Researcher: The target is an acyltransferase from Micrococcales: MTRNTLEARGPLVLKTISPGAGIEIGEDSGLTSVTISASSWITIGQRVLVGAGVLITDSDHHVVAADPVELRRHSGLPTPAARNRVVIEDDVFIGARAIVLKGVTIGRGSVIGAGSVVASNVPPGVIAAGNPCRVIATLKDFPV

The starting nanobody, numbered sequentially along its chain, is: EVQLVESGGGLVQAGGSLRLSCVASGIPRLSDAMAWYRQPPGNERDWVATIFRDNPQYADSVKGRFTVSRDNAKNTLYLQMNSLEPEDTATYYCWDHDYNIWGQGTLVTVSS

Co-folded model of the target and the binder:
């Protein structure tokens, strides 16, 4: 696990659940009562603000299969994959109680509305919200 | 079946231009948010440009050289690429935000 500068406010849960998994958090980022569960790699950039009760994970935590009773309950954790990695780029703001799922990149400067379920990429410079999270507006150019 | 099909890739010399197209089928209209990504050889997929309705945004590396546009009557997203550099060599993918689907990609090779 790579050592990073972290400003945490309230309870913070950082968990690596597979060998070689990692969590990186950039400078000047603030996390409030956030849970991050990594089975591969989760990267949070610089100056990212993450609201209370947000969950960020790169894992389904159970195998997803056509026979859900047998395979989901009795199989181990899904195999980690590089495509499941989560990247939250610099200057992103994530509203309270949002959920960020495997394979998602949230692009630089974007804002995620509270309570959103982010299941697909969010391009830079937008406001996105909902379940599933969708782009609802652009942010104008913002200083780099 | 909802599908995105990219075309227009190929081999071009540095300084040249290409226009990529992404035709959507199986949907009544393109989503408000559409994007281009690219995957350089041996690297991860990188964001290139987004268009939200008629509002484009660009990665710094392509600003001023690339233009994203859309033709809603043809369900087609375009990427005009000018002043191409060898570093633009990649497979270019079209992405529809609302359906969360990708095209198969079109290879662009920029030779020096």
């Amino acid at each position: 696990m790579t050592r990073n500068t972290l400003e945490a406010r309230g309870p913070l849960v950082l968990k690596t659940i597979s060998p070689g998994a990692g969590i990186e958090i950039g400078e000047d980022s603030g996390l409030t009562s956030v849970t991050i569960s990594a089975s591969s790699w989760i990267t949070i950039g610089q100056r990212v603000l993450v609201g209370a009760g947000v969950l960020i994970t790169d894992s389904d935590h159970h195998v997803v299969a056509a026979d859900p009773v047998e395979l989901r309950r009795h199989s181990g954790l899904p195999t980690p994959a590089a495509r499941n990695r989560v990247v939250i780029e610099d200057d992103v703001f994530i509203g309270a109680r949002a959920i960020v799922l495997k394979g998602v990149t949230i692009g630089r400067g974007s804002v995620i509305g509270a309570g959103s379920v982010v299941a697909s990429n969010v391009p830079p410079g937008v406001i996105a919200a909902g379940n599933p999270c969708r782009v609802i507006a652009t942010l104008k150019d913002f200083p780099v | 079946e909802v599908q995105l099909v990219e075309s227009g890739g190929g081999l071009v010399q540095a300084g040249g231009s290409l226009r990529l197209s992404c035709v959507a089928s199986g949907i009544p209209r393109l989503s408000d948010a559409m994007a281009w990504y690219r995957q350089p050889p041996g690297n991860e997929r990188d964001w290139v440009a987004t268009i939200f309705r008629d509002n484009p945004q660009y990665a710094d590396s392509v600003k001023g050289r690339f233009t994203v546009s859309r033709d809603n009557a043809k369900n087609t997203l375009y990427l005009q690429m000018n002043s191409l550099e060898p570093e633009d060599t990649a497979t270019y993918y079209c992405w529809d935000h609302d359906y969360n689907i990708w095209g198969q990609g079109t290879l662009v090779t920029v030779s020096s």

Modeller: Every structure and outcome here is a computed prediction, not a laboratory measurement.

Researcher: What does F52L do in the nanobody's CDR2?

Modeller: Predicted binding is essentially unchanged, so Phe52 stays. Its ring lies against the target strand from Val135 to Thr138. Leucine loses Ile136 but still reaches Val135, Ala137 and Thr138, which suggests that a smaller nonpolar side chain can cover this patch.

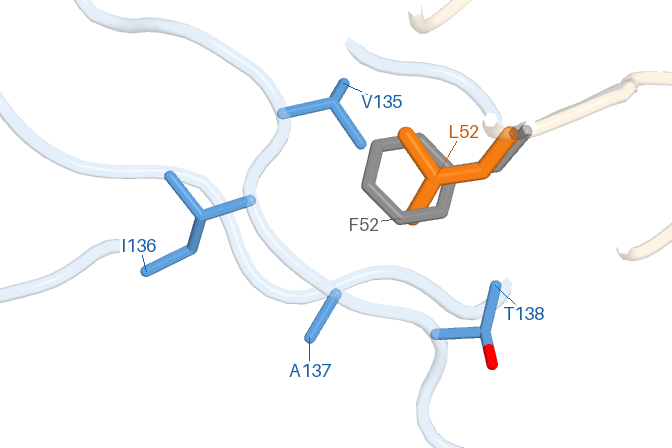
F52L beside target Val135, Ile136, Ala137 and Thr138, with the old side chain gray, the new one orange and target residues blue. Here and below, any dashes link polar atoms that lie close in one sampled model; a bond that most other predictions lack is treated as absent in the text.

Researcher: And N100H, in CDR3?

Modeller: That design ranks far lower. Asn100 rests against Ser120 in a target loop, whereas histidine leaves the nanobody without a reliable predicted placement. The ring may be too bulky there.

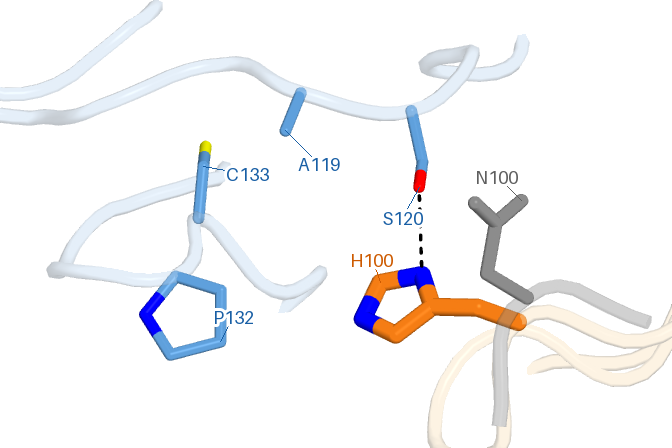
N100H with target Ala119, Ser120, Pro132 and Cys133.

Researcher: What about N55D, in CDR2?

Modeller: It is a better predicted binder and becomes the best design so far. The mutation adds a negative charge with little change in shape. Both side chains only graze target Thr138, so the contacts don't explain the gain.

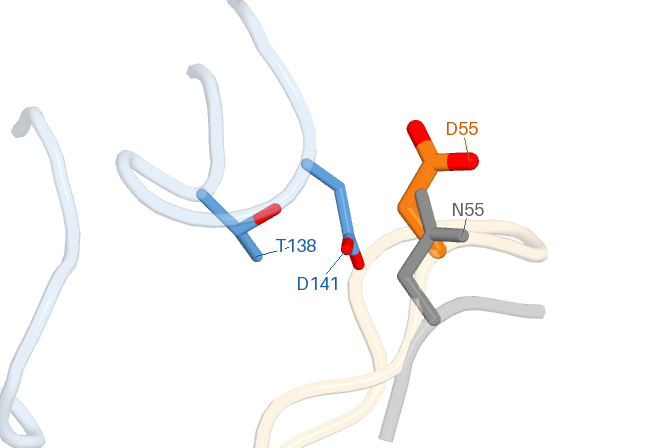
N55D with target Thr138 and Asp141.

Researcher: With Asp55 in place, how does N100D fare?

Modeller: It ranks about level, and Asn100 is kept. Aspartate sits against target Ser120 just as asparagine does. The two are similarly small and polar, which may matter more here than charge.

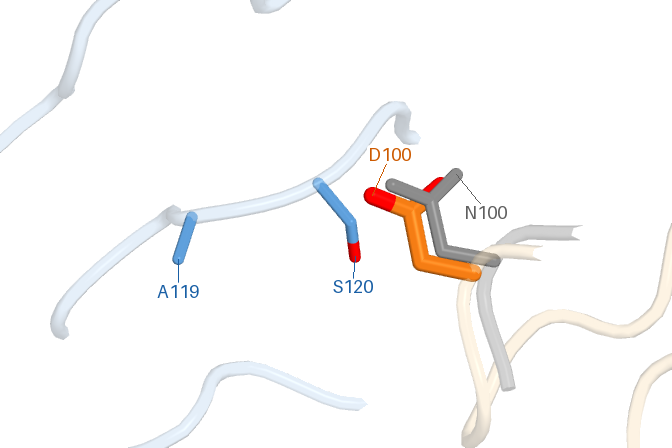
N100D with target Ala119 and Ser120.

Researcher: What happens with F52W?

Modeller: Predicted binding is sharply reduced. Phenylalanine's contacts along target Val135 to Thr138 give way to an uncertain binding position. Since leucine is tolerated, tryptophan's double ring is plausibly too large to fit against the strand.

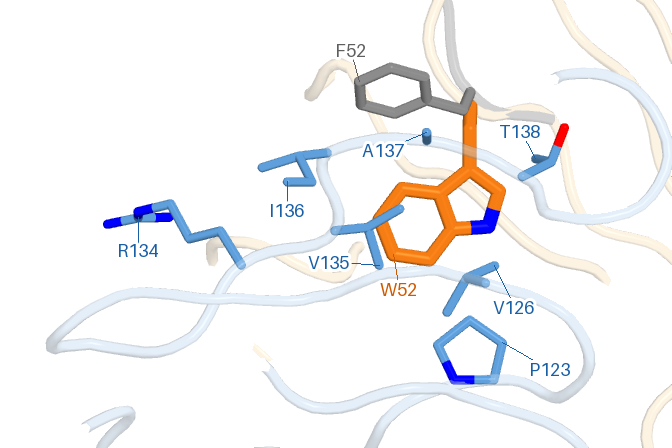
F52W, laid onto the earlier design's pose, with target Pro123, Val126 and Arg134 through Thr138.

Researcher: And Q57L, also in CDR2?

Modeller: This design ranks higher and is now the best design so far. Gln57 hydrogen-bonds to the backbone of target Gly125 and touches Thr138. Leucine gives up that bond and packs against both residues, while the nanobody's Asp98 loses its packing against target Arg134. Nonpolar contact seems to be worth more at position 57 than the hydrogen bond.

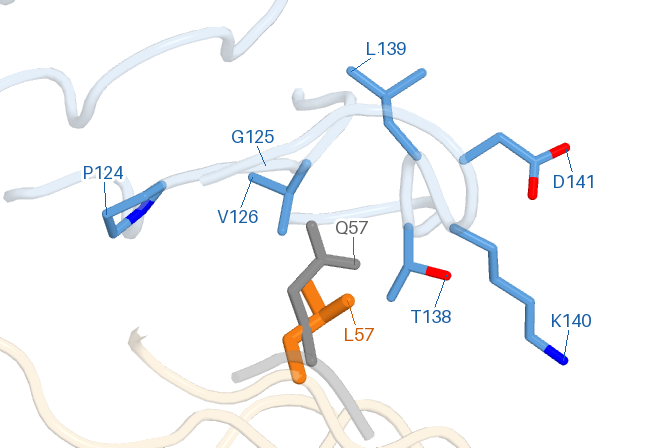
Q57L with target Pro124 through Val126 and Thr138 through Asp141.

Researcher: What does D55G do to that design?

Modeller: It makes a much poorer predicted binder. In the best design so far, Asp55 lies against target Lys140 and forms a salt bridge with it. With glycine, no dependable pose emerges. Losing the charge pair probably hurts, and glycine may also loosen the loop.

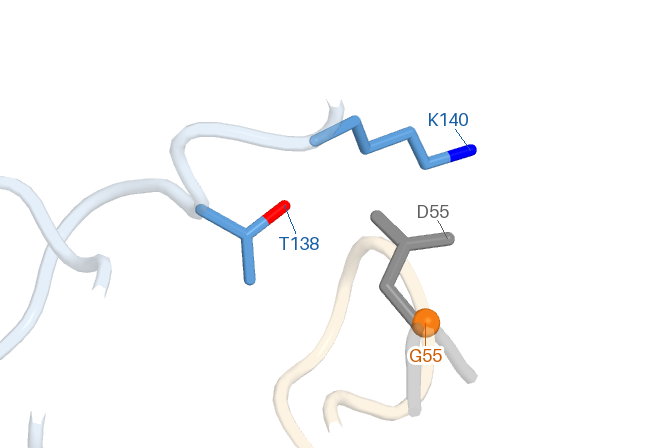
D55G, laid onto the earlier design's pose, with target Thr138 and Lys140.

Researcher: How about H97Y, in CDR3?

Modeller: The ranking drops steeply. His97 sits against target Arg134 and Val135, but tyrosine meets Asn121 and Pro123 instead, and the nanobody shifts. Its Trp95 loses those same two residues, and its Phe52 loses Thr138. The larger ring appears to find room at the expense of other contacts.

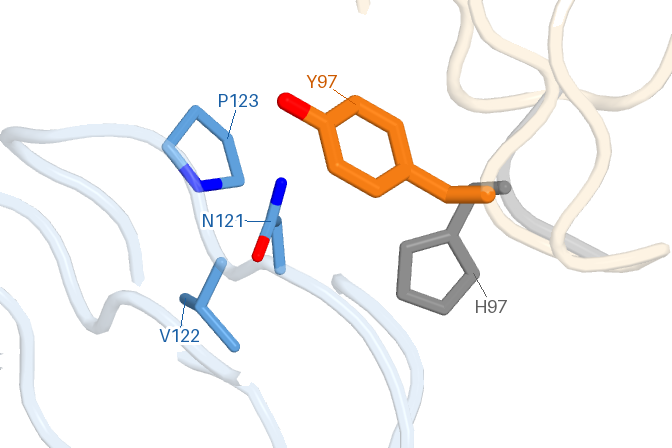
H97Y, with the old binder laid onto the new pose, beside target Asn121, Val122 and Pro123.

Researcher: What is the result of F52D?

Modeller: It ranks far below the best design so far. Where phenylalanine covers target Val135 to Thr138, aspartate yields no trustworthy arrangement. A short, charged group is probably ill suited to this largely nonpolar patch, where it would shed water with little in return.

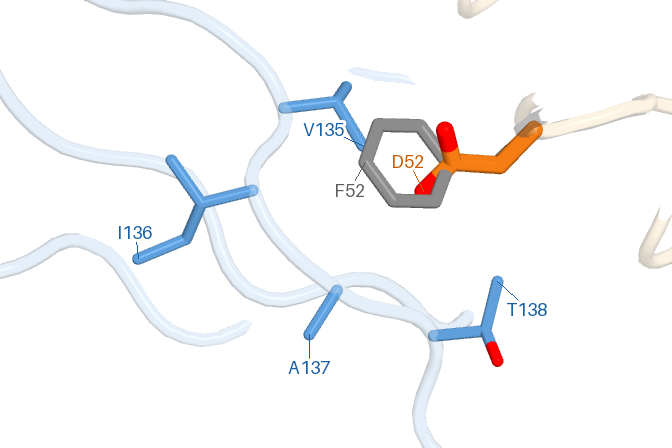
F52D, laid onto the earlier design's pose, with target Val135 through Thr138.

Researcher: And L57W?

Modeller: Predicted binding is greatly reduced. Tryptophan keeps leucine's contact with target Thr138, trades Gly125 for Val126, and hydrogen-bonds to the backbone of Pro124. Elsewhere, the nanobody's Asp98 regains packing against Arg134, and its framework Trp47 loses Val144. These exchanges don't clearly explain so large a fall, though the extra bulk may strain the fit.

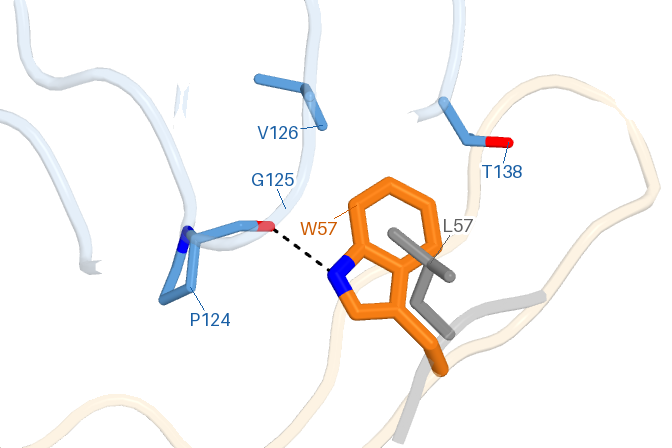
L57W with target Pro124, Gly125, Val126 and Thr138.

Researcher: What about N100L?

Modeller: This is a far poorer predicted binder. Asparagine's contact with target Ser120 is replaced by a complex too uncertain to interpret. Leucine is close in size but nonpolar. Taken with histidine and aspartate, that suggests the site needs a side chain both small and polar.

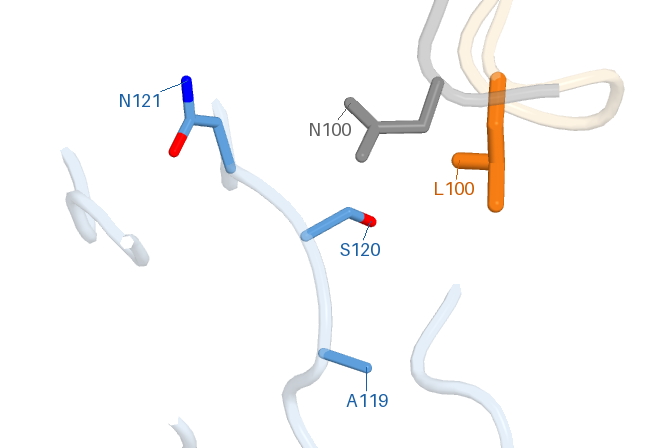
N100L with target Ala119, Ser120 and Asn121.

Researcher: Does Y58K, in CDR2, change anything?

Modeller: Predicted binding stays about the same, so Tyr58 remains. It only brushes target Val144, and lysine makes no consistent contact. The nanobody's Asp98 gains packing against Arg134 while its Phe52 loses Thr138. Position 58 seems peripheral.

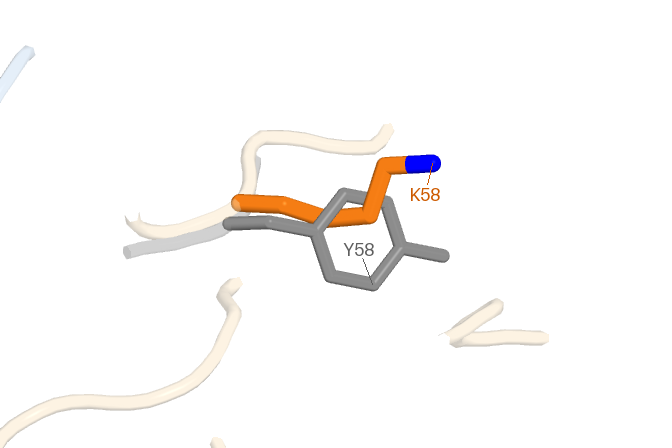
Y58K, with no target residue close enough to be drawn.

Researcher: And A33G, in CDR1?

Modeller: The design ranks much lower. Ala33 touches target Val135, whereas glycine has no lasting contact, and the nanobody's Phe52 also slips off Thr138. That single methyl group may fill a small gap against the valine or steady the local backbone.

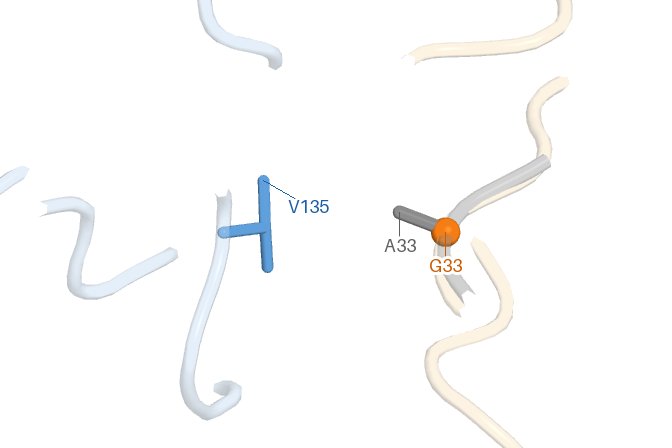
A33G with target Val135.

Researcher: How does D55W compare?

Modeller: Predicted binding is reduced. Tryptophan leans on target Thr138 and gives up aspartate's packing and salt bridge with Lys140, although the nanobody's Asp98 gains packing against Arg134. The fall is smaller than with glycine, so added contact or a less flexible backbone may partly offset the missing charge.

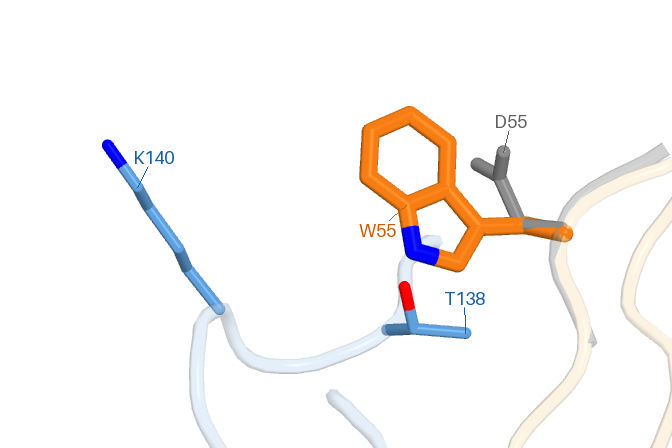
D55W with target Thr138 and Lys140.

Researcher: What does F52I give?

Modeller: It ranks on a par with the best design so far, which keeps Phe52. Isoleucine touches the same four target residues, Val135 to Thr138, and the nanobody's Arg53 adds a hydrogen bond to the backbone of Ile136. As with leucine, nonpolar coverage seems sufficient without an aromatic ring.

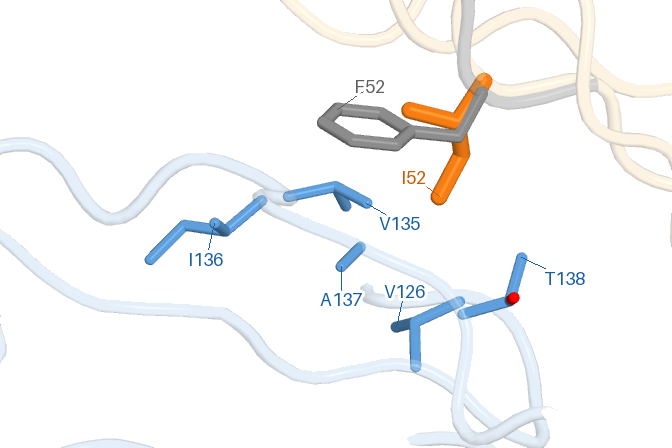
F52I with target Val126 and Val135 through Thr138.

Researcher: And H97D?

Modeller: Predicted binding is improved, and the mutation is kept. Aspartate retains histidine's contacts with target Arg134 and Val135 and adds a hydrogen bond to the Val135 backbone. The nanobody's neighbouring Asp98 gains a backbone hydrogen bond to Arg134, while its Trp47 loses Val144 and its Trp95 loses Asn121. In contrast to tyrosine, the short side chain may let CDR3 settle against the strand, and its negative charge may suit the nearby arginine.

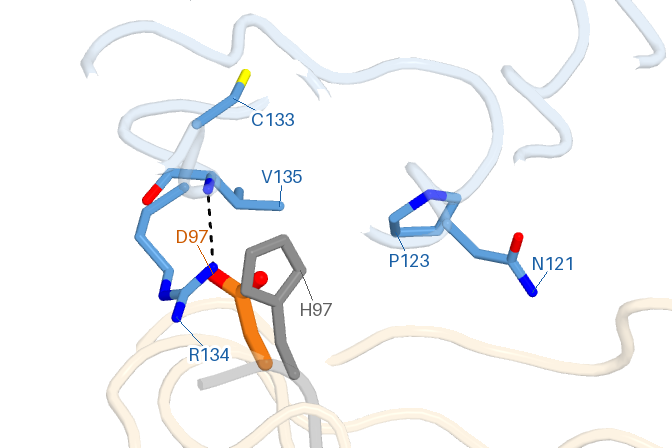
H97D with target Asn121, Pro123, Cys133, Arg134 and Val135.

Researcher: Which design comes out best overall?

Modeller: The one carrying N55D, Q57L and H97D. It ranks far higher than the start, though its predicted interface is only moderately confident. Its sequence is: EVQLVESGGGLVQAGGSLRLSCVASGIPRLSDAMAWYRQPPGNERDWVATIFRDDPLYADSVKGRFTVSRDNAKNTLYLQMNSLEPEDTATYYCWDDDYNIWGQGTLVTVSS

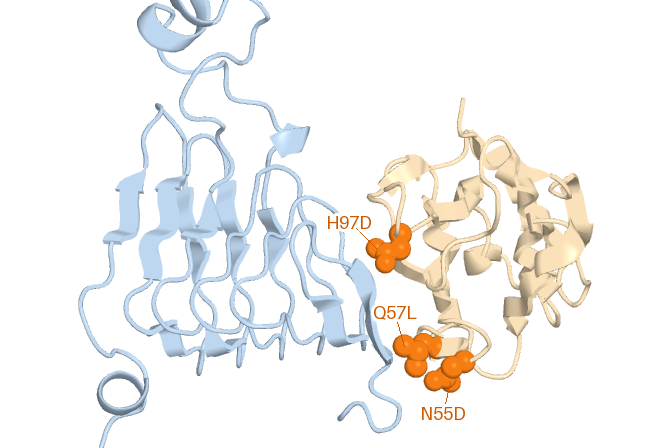
The whole final complex, with the target pale blue, the nanobody pale orange and the side chains that differ from the start as orange spheres.

Researcher: So what does this target want from a binder?

Modeller: The predictions favor nonpolar packing along the target strand from Arg134 to Thr138, with acidic residues at either end. In the middle, the nanobody's Ala33 meets Val135, and position 52 takes phenylalanine, leucine or isoleucine. Leu57 covers target Gly125 and Thr138.

At one end, the nanobody's Asp55 pairs with Lys140 and hydrogen-bonds to Thr138. At the other, its Asp97 bonds to the Val135 backbone and its Asp98 forms a salt bridge with Arg134. Position 100 suits asparagine or aspartate against Ser120. The nanobody's Trp47 and Trp95 rest on target Pro124 and Pro123 respectively, but these two and Asp98 are not varied, so their importance is untested.

The predictions argue against tryptophan at nanobody positions 52, 55 and 57, tyrosine at 97, glycine at 33 or 55, aspartate at 52, and histidine or leucine at 100. Overall, they favor modestly sized side chains matched to the polarity of the surface they face.